Q: The target is a tail fiber assembly protein from Enterobacter.

Target sequence: MNNLGTFKRYTPESPPVPGAAYIKNADGTDWYTITWDKERIAGNIYAATDAEGKIICVTDDGSALFPVDMTVWEIPENDAPEGILTDGYNARIIDGVYSLDQVVIARGTQSSLLREAKDKIAILQDAVDLNMATEVEKFLLIEWKKYRVLVYRVQPGEDWPPKPE

Starting binder: SRERYRELKRAFYQIFKDIYKEMKKRFQEKFAKEGGGEDDEEEFEKTFQMLFNQILFKVLERIEEILERQ

Structure prediction before any mutation:
């Protein structure tokens, strides 16, 4: 991936639209010079990071991005990390290396698993409360409740408990 | 805080990106159907991009001002 550098506000000598905001990198390249080149942006993914390398926005259309005070990485589509367009909001690029933010991913996974457990427990609990539950359903209710407690206690970097069967 | 500002910044960039891409797609489809001039379409897309960028920039500038006041 190509480091385009950090884009900062500046005032062009002859701005196409007076009063508009413009940004350029340290090489003096205006962001519009890049994004108005349709052939260039059509083959690339663009990821903008903050000063800590955390991705703020990632897109397959560079014209949809205006990266003020951000470092921009130009990534050929064929070389893009798998899932960057869907998971990149939980990721960093440090020295050209893409990595998922383990804390953010873990919290998202935890939230999803708790929501699923809530839905499973609600249905099973209704069956028990209405005296309609089978012996299997009674067992599953207990197992989903145990699972929910275990999921709630998982810390970032730990394994997820197996779902009840 | 810095983490709260980062989260807000991500949200606005994502929202603006999604709206921009959807509207751009719709206008490209309209130009294809009505046979609009290629020069007119390109000029519109540049103007549209700059307009969206100015709105996003002003929104983020205002959010930063609010967060500095606490």
């Amino acid at each position: 991936m190509n480091n385009l550098g950090t884009f900062k506000r500046y005032t062009p000598e002859s701005p196409p639209v007076p009063g508009a905001a413009y940004i350029k990198n340290a090489d003096g390249t205006d962001w519009y010079t890049i994004t108005w080149d349709k052939e260039r942006i059509a083959g690339n993914i663009y990821a903008a990071t903050d000063a800590e390398g955390k991705i703020i926005c990632v897109t397959d259309d560079g014209s949809a991005l205006f990266p003020v005070d951000m470092t921009v990485w130009e990534i050929p589509e064929n070389d893009a990390p798998e899932g960057i367009l869907t998971d990149g909001y939980n990721a960093r690029i440090i020295d050209g290396v893409y990595s998922l933010d383990q804390v953010v991913i873990a919290r998202g996974t935890q939230s999803s698993l708790l929501r699923e457990a809530k839905d499973k427990i609600a249905i099973l609990q209704d069956a028990v409360d209405l005296n309609m539950a089978t012996e299997v359903e009674k067992f599953l209710l207990i197992e989903w409740k145990k699972y929910r407690v275990l999921v709630y206690r998982v810390q970032p970097g730990e394994d997820w408990p197996p779902k009840p069967e | 805080s810095r983490e709260r500002y980062r989260e807000l910044k991500r949200a606005f960039y994502q929202i603006f990106k999604d709206i921009y891409k959807e509207m751009k797609k719709r206008f490209q489809e309209k130009f294809a159907k009505e046979g609009g001039g290629e020069d007119d379409e390109e000029e519109f897309e540049k103007t549209f991009q700059m307009l969206f960028n100015q709105i996003l920039f002003k929104v983020l500038e205002r959010i930063e001002e609010i967060l500095e006041r606490q």

A: All structures and binding outcomes here are computed rather than measured.

Q: With the changes Lys17Leu, Lys46Tyr and Asn53Leu, would the binder hold the target more firmly?

A: No, far less firmly, by prediction, so the starting design remains the incumbent. The leucines cannot make the hydrogen bonds that Lys17 offers target Tyr89 and Asn53 offers target Tyr32, and Leu17 also loses touch with target Cys57 and Ala64. Tyr46 gains a hydrogen bond to the backbone of target Trp36. The losses probably outweigh that gain, though no single change can be blamed.

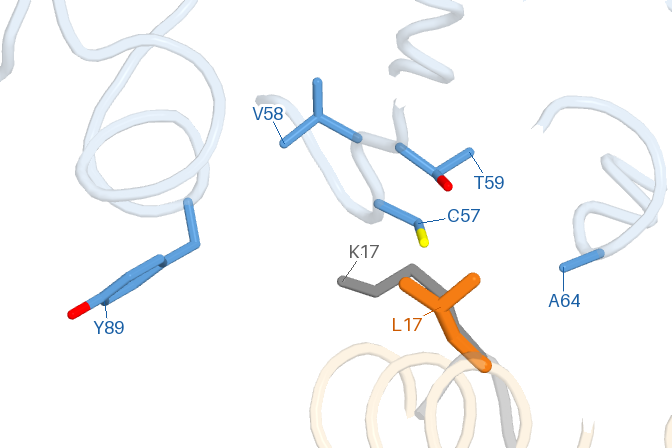
Lys17Leu, with the old side chain gray, the new one orange, and target residues including Cys57, Thr59 and Tyr89 blue. In every panel, a dashed line is a polar contact in that particular model; the text follows the consensus of the predictions, so the two can differ.

Q: Is the variant with Glu42Asp, Glu45Asn and Met50Tyr a poorer binder than the incumbent?

A: No, it is predicted to be equivalent, and is not kept. Asn45 gives up the salt bridge to target Lys38 while Asp42 forms one, perhaps an even trade. Tyr50 covers the same hydrophobic patch as methionine: target Val17, Tyr22, Tyr32 and Trp36.

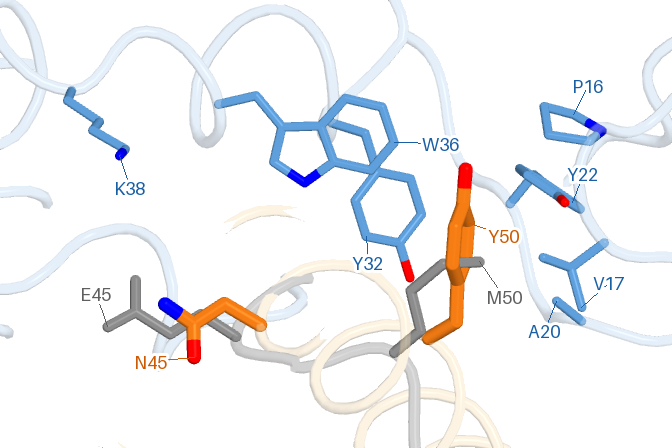
Met50Tyr and Glu45Asn with target Val17, Tyr22, Tyr32, Trp36 and Lys38.

Q: Evaluate Gln14Leu, Lys17Asn and Tyr20Thr: better binder, worse binder, or equivalent?

A: A worse binder, as modelled. Leu14 and Asn17 lose their predecessors' hydrogen bonds to target Tyr89, although Asn17 finds target Thr59. Thr20 still touches target Ala64 but no longer reaches Ser63. The binder's first helix seems to cover this surface less well, and the incumbent stays.

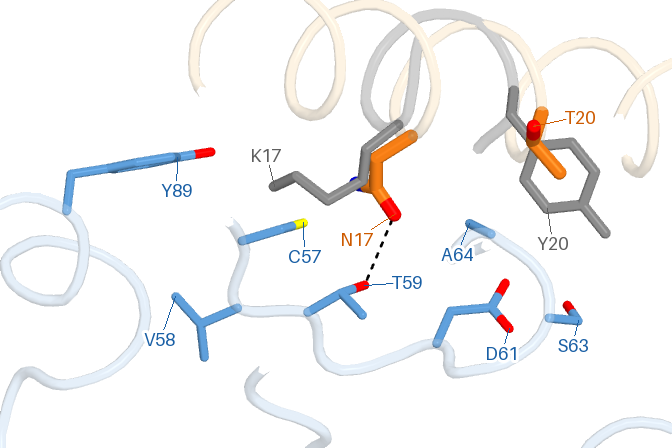
Lys17Asn and Tyr20Thr with target Thr59, Ser63, Ala64 and Tyr89.

Q: Does Met50Ile help or hurt?

A: It helps predicted binding, and this design becomes the incumbent. From the binder's second helix, Ile50 keeps methionine's contacts with target Val17, Tyr22, Tyr32 and Trp36 and adds Pro16. A branched, less flexible side chain may fit this hydrophobic patch more snugly. Hydrogen bonds shift elsewhere too: binder Gln49 gains one to the backbone of target Ser63, for instance, while binder Lys17 loses its bond to target Tyr89.

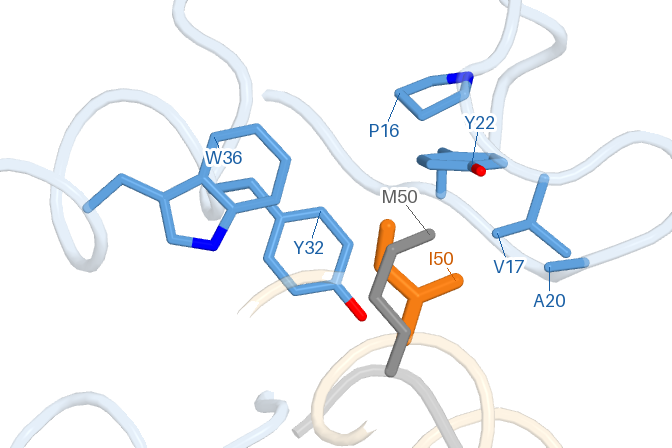
Met50Ile with target Pro16, Val17, Tyr22, Tyr32 and Trp36.

Q: Is Arg10Gln harmful or helpful?

A: Neither, the prediction suggests, so Arg10 stays. Like arginine, glutamine hydrogen-bonds to the target backbone at Ile55 and Tyr89 and rests against Ile56. The site appears to use a hydrogen-bonding group without needing a positive charge.

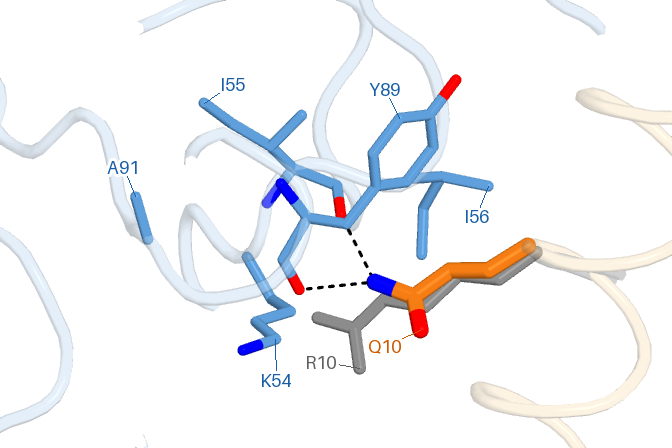
Arg10Gln with target Ile55, Ile56 and Tyr89.

Q: Would Lys17Phe give the binder a firmer hold?

A: No, the computed hold is weaker, and lysine stays. In the incumbent, Lys17 hydrogen-bonds to the backbone of target Val58 and lies along Thr59 and Ala64. Phenylalanine keeps that packing but cannot make the bond. A rigid, nonpolar ring seems a poor substitute here for a flexible chain with a charged tip.

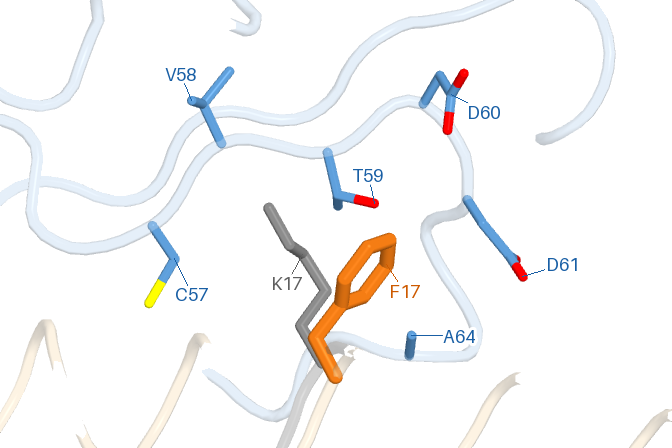
Lys17Phe with target Val58, Thr59 and Ala64.

Q: Do Lys17Arg, Glu42Asp and Leu56Phe make a poorer binder than the incumbent?

A: No, an equivalent one by prediction, and none is carried forward. Arg17 preserves the bond to the target's Val58 backbone and adds one to Tyr89, which fits a preference for long, basic side chains here. Asp42 pairs with target Lys38, and Phe56 settles against target Phe66, which leucine only grazes. Binder Tyr13 loses its packing with that same ring, possibly offsetting the gains.

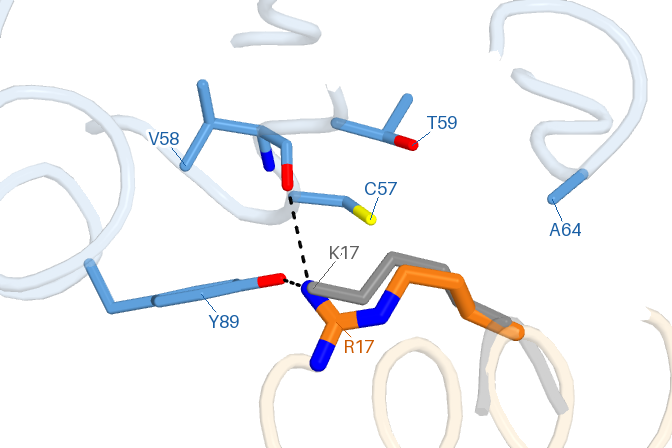
Lys17Arg with target Val58, Ala64 and Tyr89.

Q: How do Lys21Gly, Lys46Ala and Ile50Met rate: better, worse, or equivalent?

A: Worse in predicted binding, so the incumbent stands. Gly21 has no side chain to pair with target Asp60 or lean on Ala64, and glycine tends to destabilize helices. Ala46 still touches target Trp36. Met50 gives up target Pro16 and reverses the earlier improvement, so it plausibly explains part of the decline.

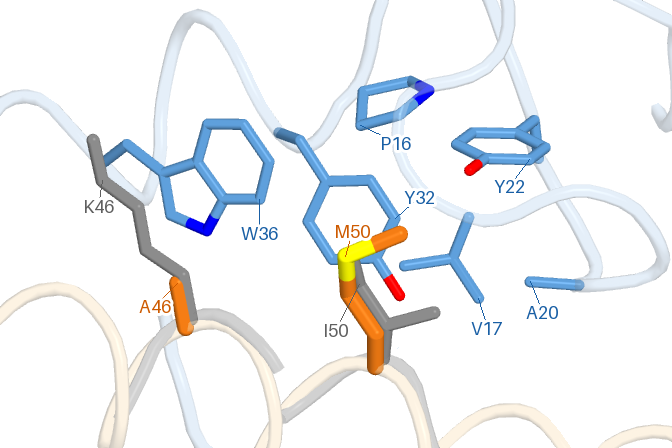
Ile50Met and Lys46Ala with target Pro16, Val17, Tyr22, Tyr32 and Trp36.

Q: Do Lys21Ser, Lys46Ile and Leu56Ser help or hurt?

A: They hurt modelled binding and are dropped. Ser21 loses the salt bridge to target Asp60 and only brushes Asp61 and Ala64. Ser56 loses leucine's faint contact with target Phe66, while Ile46 stays against target Trp36. Small side chains at binder position 21 may leave too little packing, but neither trial isolates that effect.

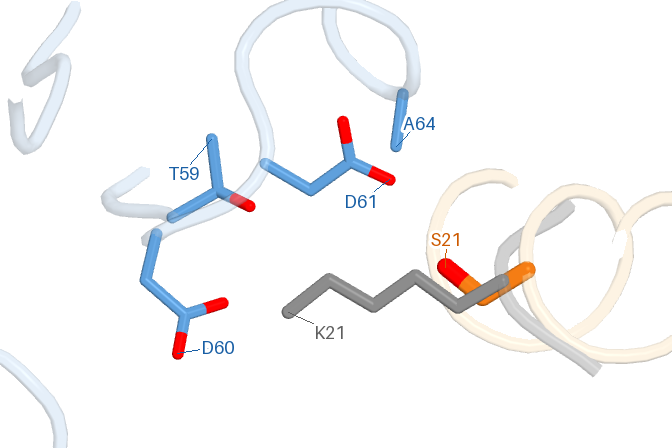
Lys21Ser with target Asp60, Asp61 and Ala64.

Q: Is Gln54Thr harmful or helpful?

A: Neither, as computed, and Gln54 stays. Both residues touch target Ala20 and hydrogen-bond to the backbone of Ala21, with threonine also nestling against the latter. A shorter polar side chain apparently serves this target loop equally well.

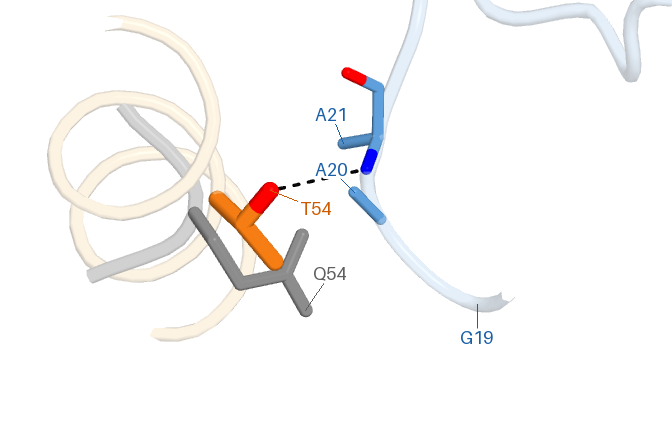
Gln54Thr with target Gly19, Ala20 and Ala21.

Q: With Phe57Leu, would the binder grip more firmly?

A: No, it is expected to grip about as firmly as before, so Phe57 stays. The ring lies against target Arg9, Ala21 and Val68. Of these, leucine keeps only Val68, but it picks up target Phe66, suggesting that hydrophobic bulk here need not be aromatic.

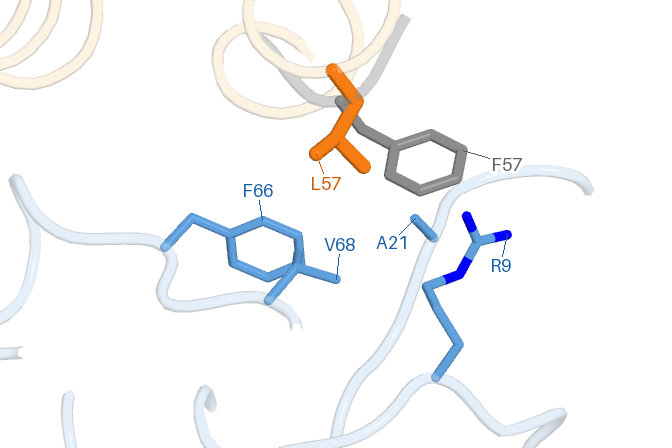
Phe57Leu with target Arg9, Ala21, Phe66 and Val68.

Q: Is the variant with Tyr20Trp, Lys24Gln and Gln49Trp a poorer binder than the incumbent?

A: Yes, far poorer by prediction, and it is discarded. Trp49 remains against target Tyr32 and Ser63 but loses glutamine's hydrogen bonds to target Thr35, Trp36 and the Ser63 backbone. Gln24 lacks lysine's salt bridge to target Asp61 and its bond to Ser63, and Trp20 also loses that serine. Added bulk seems not to replace this polar network, though each change's share is unknown.

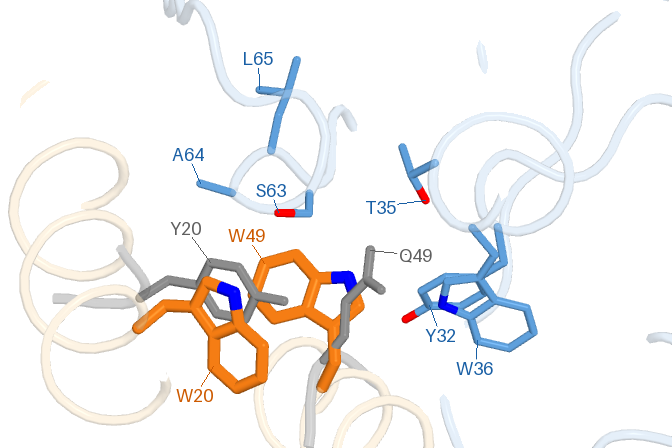
Gln49Trp and Tyr20Trp with target Tyr32, Thr35, Trp36, Ser63 and Ala64.

Q: Evaluate Gln49Val, Asn53Arg and Phe57Lys: better, worse, or equivalent?

A: A far worse binder in the prediction, leaving the incumbent in place. The variant cannot be placed reliably on the target, so its contacts are unknown. Valine cannot supply Gln49's side-chain hydrogen bonds, and the other changes put positive charges where the incumbent meets target Phe66, Val68 and Arg9. Either problem could plausibly disrupt the fit.

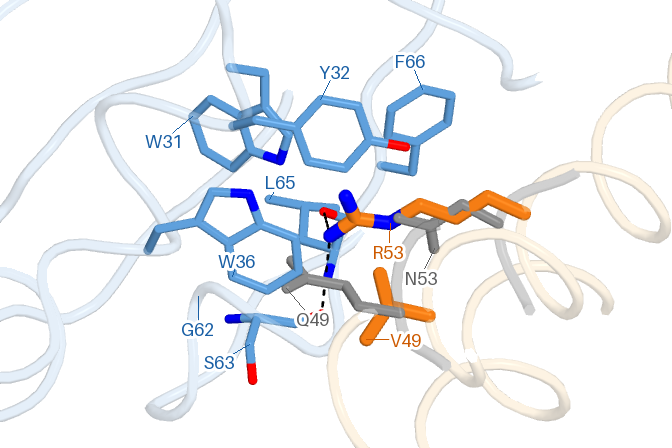
Asn53Arg and Gln49Val with target Tyr32, Trp36, Ser63 and Phe66.

Q: Do Lys46Arg, Gln49Arg and Gln54Thr help or hurt?

A: Neither, as modelled, so they are not adopted. Arg46 still lies on target Trp36, and Thr54 holds the backbone of target Ala21. Arg49 loses the hydrogen bond to target Trp36 but retains those to Thr35 and the Ser63 backbone. A long hydrogen-bond donor can apparently do much of glutamine's job.

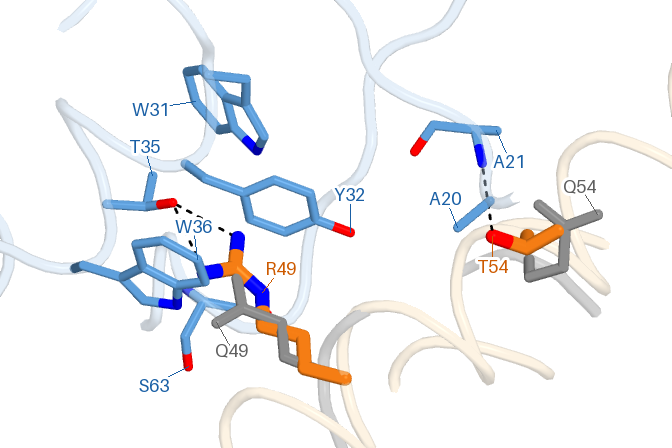
Gln49Arg and Gln54Thr with target Ala21, Tyr32, Thr35, Trp36 and Ser63.

Q: Is Glu3His harmful or helpful?

A: Neither, by prediction, and Glu3 stays. Near the start of the binder's first helix, glutamate only skims target Lys54, and histidine makes no lasting contact. The position seems peripheral.

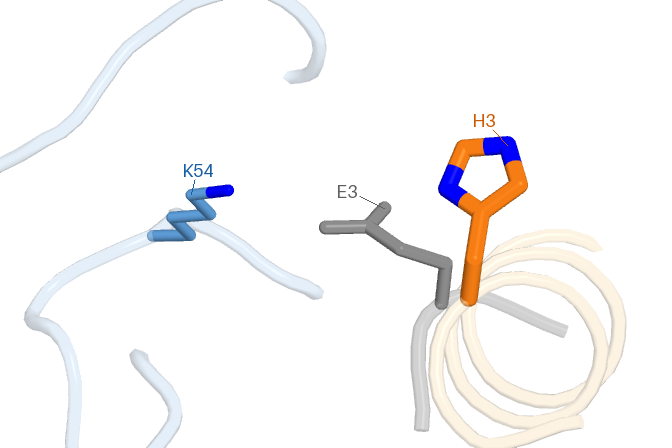
Glu3His with target Lys54.

Q: Would Glu45Asp, Gln49Ser and Asn53Val make the binder hold on more firmly?

A: No, the predicted hold is far weaker, and the incumbent stays. Asp45 preserves the salt bridge with target Lys38. Ser49 still bonds to target Trp36 but no longer reaches Tyr32, Thr35 or Ser63. Val53 touches target Phe66 but lacks asparagine's hydrogen bond to target Tyr32. The losses at binder positions 49 and 53 are the likely cause, though they cannot be separated.

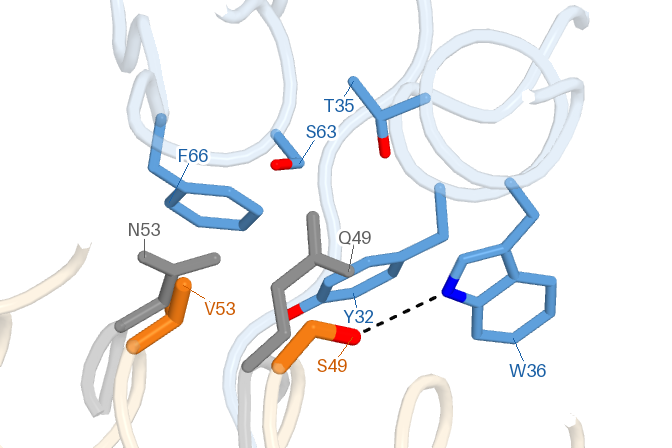
Gln49Ser and Asn53Val with target Tyr32, Thr35, Trp36, Ser63 and Phe66.

Q: Is the variant with Arg10Gln, Tyr13Met and Lys21Leu a poorer binder than the incumbent?

A: No, it is predicted to be a better binder, and it becomes the incumbent. Gln10 keeps the bonds to the target backbone at Ile55 and Tyr89. Leu21 gives up the salt bridge to target Asp60 but lies against Asp61 and Ala64, so packing may matter more there than charge. Met13 keeps target Cys57 and Met70 while shedding tyrosine's backbone hydrogen bonds and its contacts with target Ile56, Leu65 and Phe66. Since Arg10Gln alone is neutral, the gain presumably involves the other changes or the combination, but the contacts do not readily explain it.

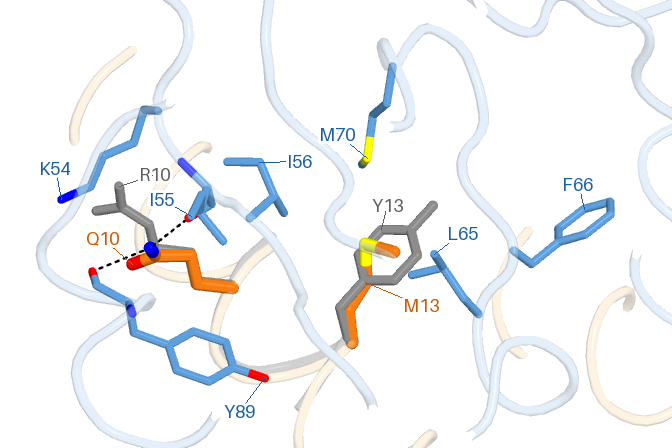
Tyr13Met and Arg10Gln with target Ile55, Ile56, Phe66, Met70 and Tyr89.

Q: Which design is best overall?

A: This incumbent, which carries Arg10Gln, Tyr13Met, Lys21Leu and Met50Ile. It is predicted to bind better than the start, with a confidently modelled interface.

Final binder: SRERYRELKQAFMQIFKDIYLEMKKRFQEKFAKEGGGEDDEEEFEKTFQILFNQILFKVLERIEEILERQ

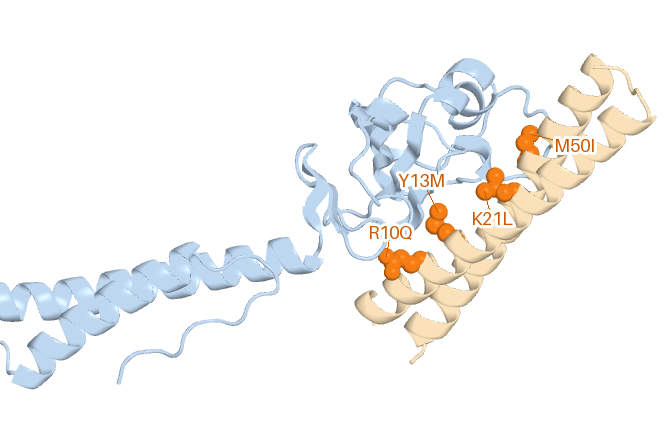
The final complex, with the target pale blue, the binder pale orange, and side chains that differ from the start as orange spheres.

Q: What does this target want from a binder?

A: On the binder's second helix, the predictions favor isoleucine at 50, against target Pro16, Val17, Tyr22, Tyr32 and Trp36. That is the only gain traced to a single change. Beside it they favor hydrogen bonding: glutamine or arginine at 49, reaching target Thr35 and Ser63, and asparagine at 53, bonding to target Tyr32. Binder position 54 accepts glutamine or threonine, and 57 phenylalanine or leucine.

On the first helix, they favor a backbone-bonding glutamine or arginine at 10 and a long, basic residue at 17, although Lys17 makes only packing contacts in the final model. Methionine at 13, against target Cys57 and Met70, does well together with leucine at 21, against target Asp61 and Ala64.

The predictions argue against phenylalanine at binder position 17 and, from combined changes only, against very small residues at 21. Above all, they disfavor disturbing the hydrogen bonds of binder positions 49 and 53: every large drop in predicted binding involves replacing Asn53 or putting a short or hydrophobic residue at 49.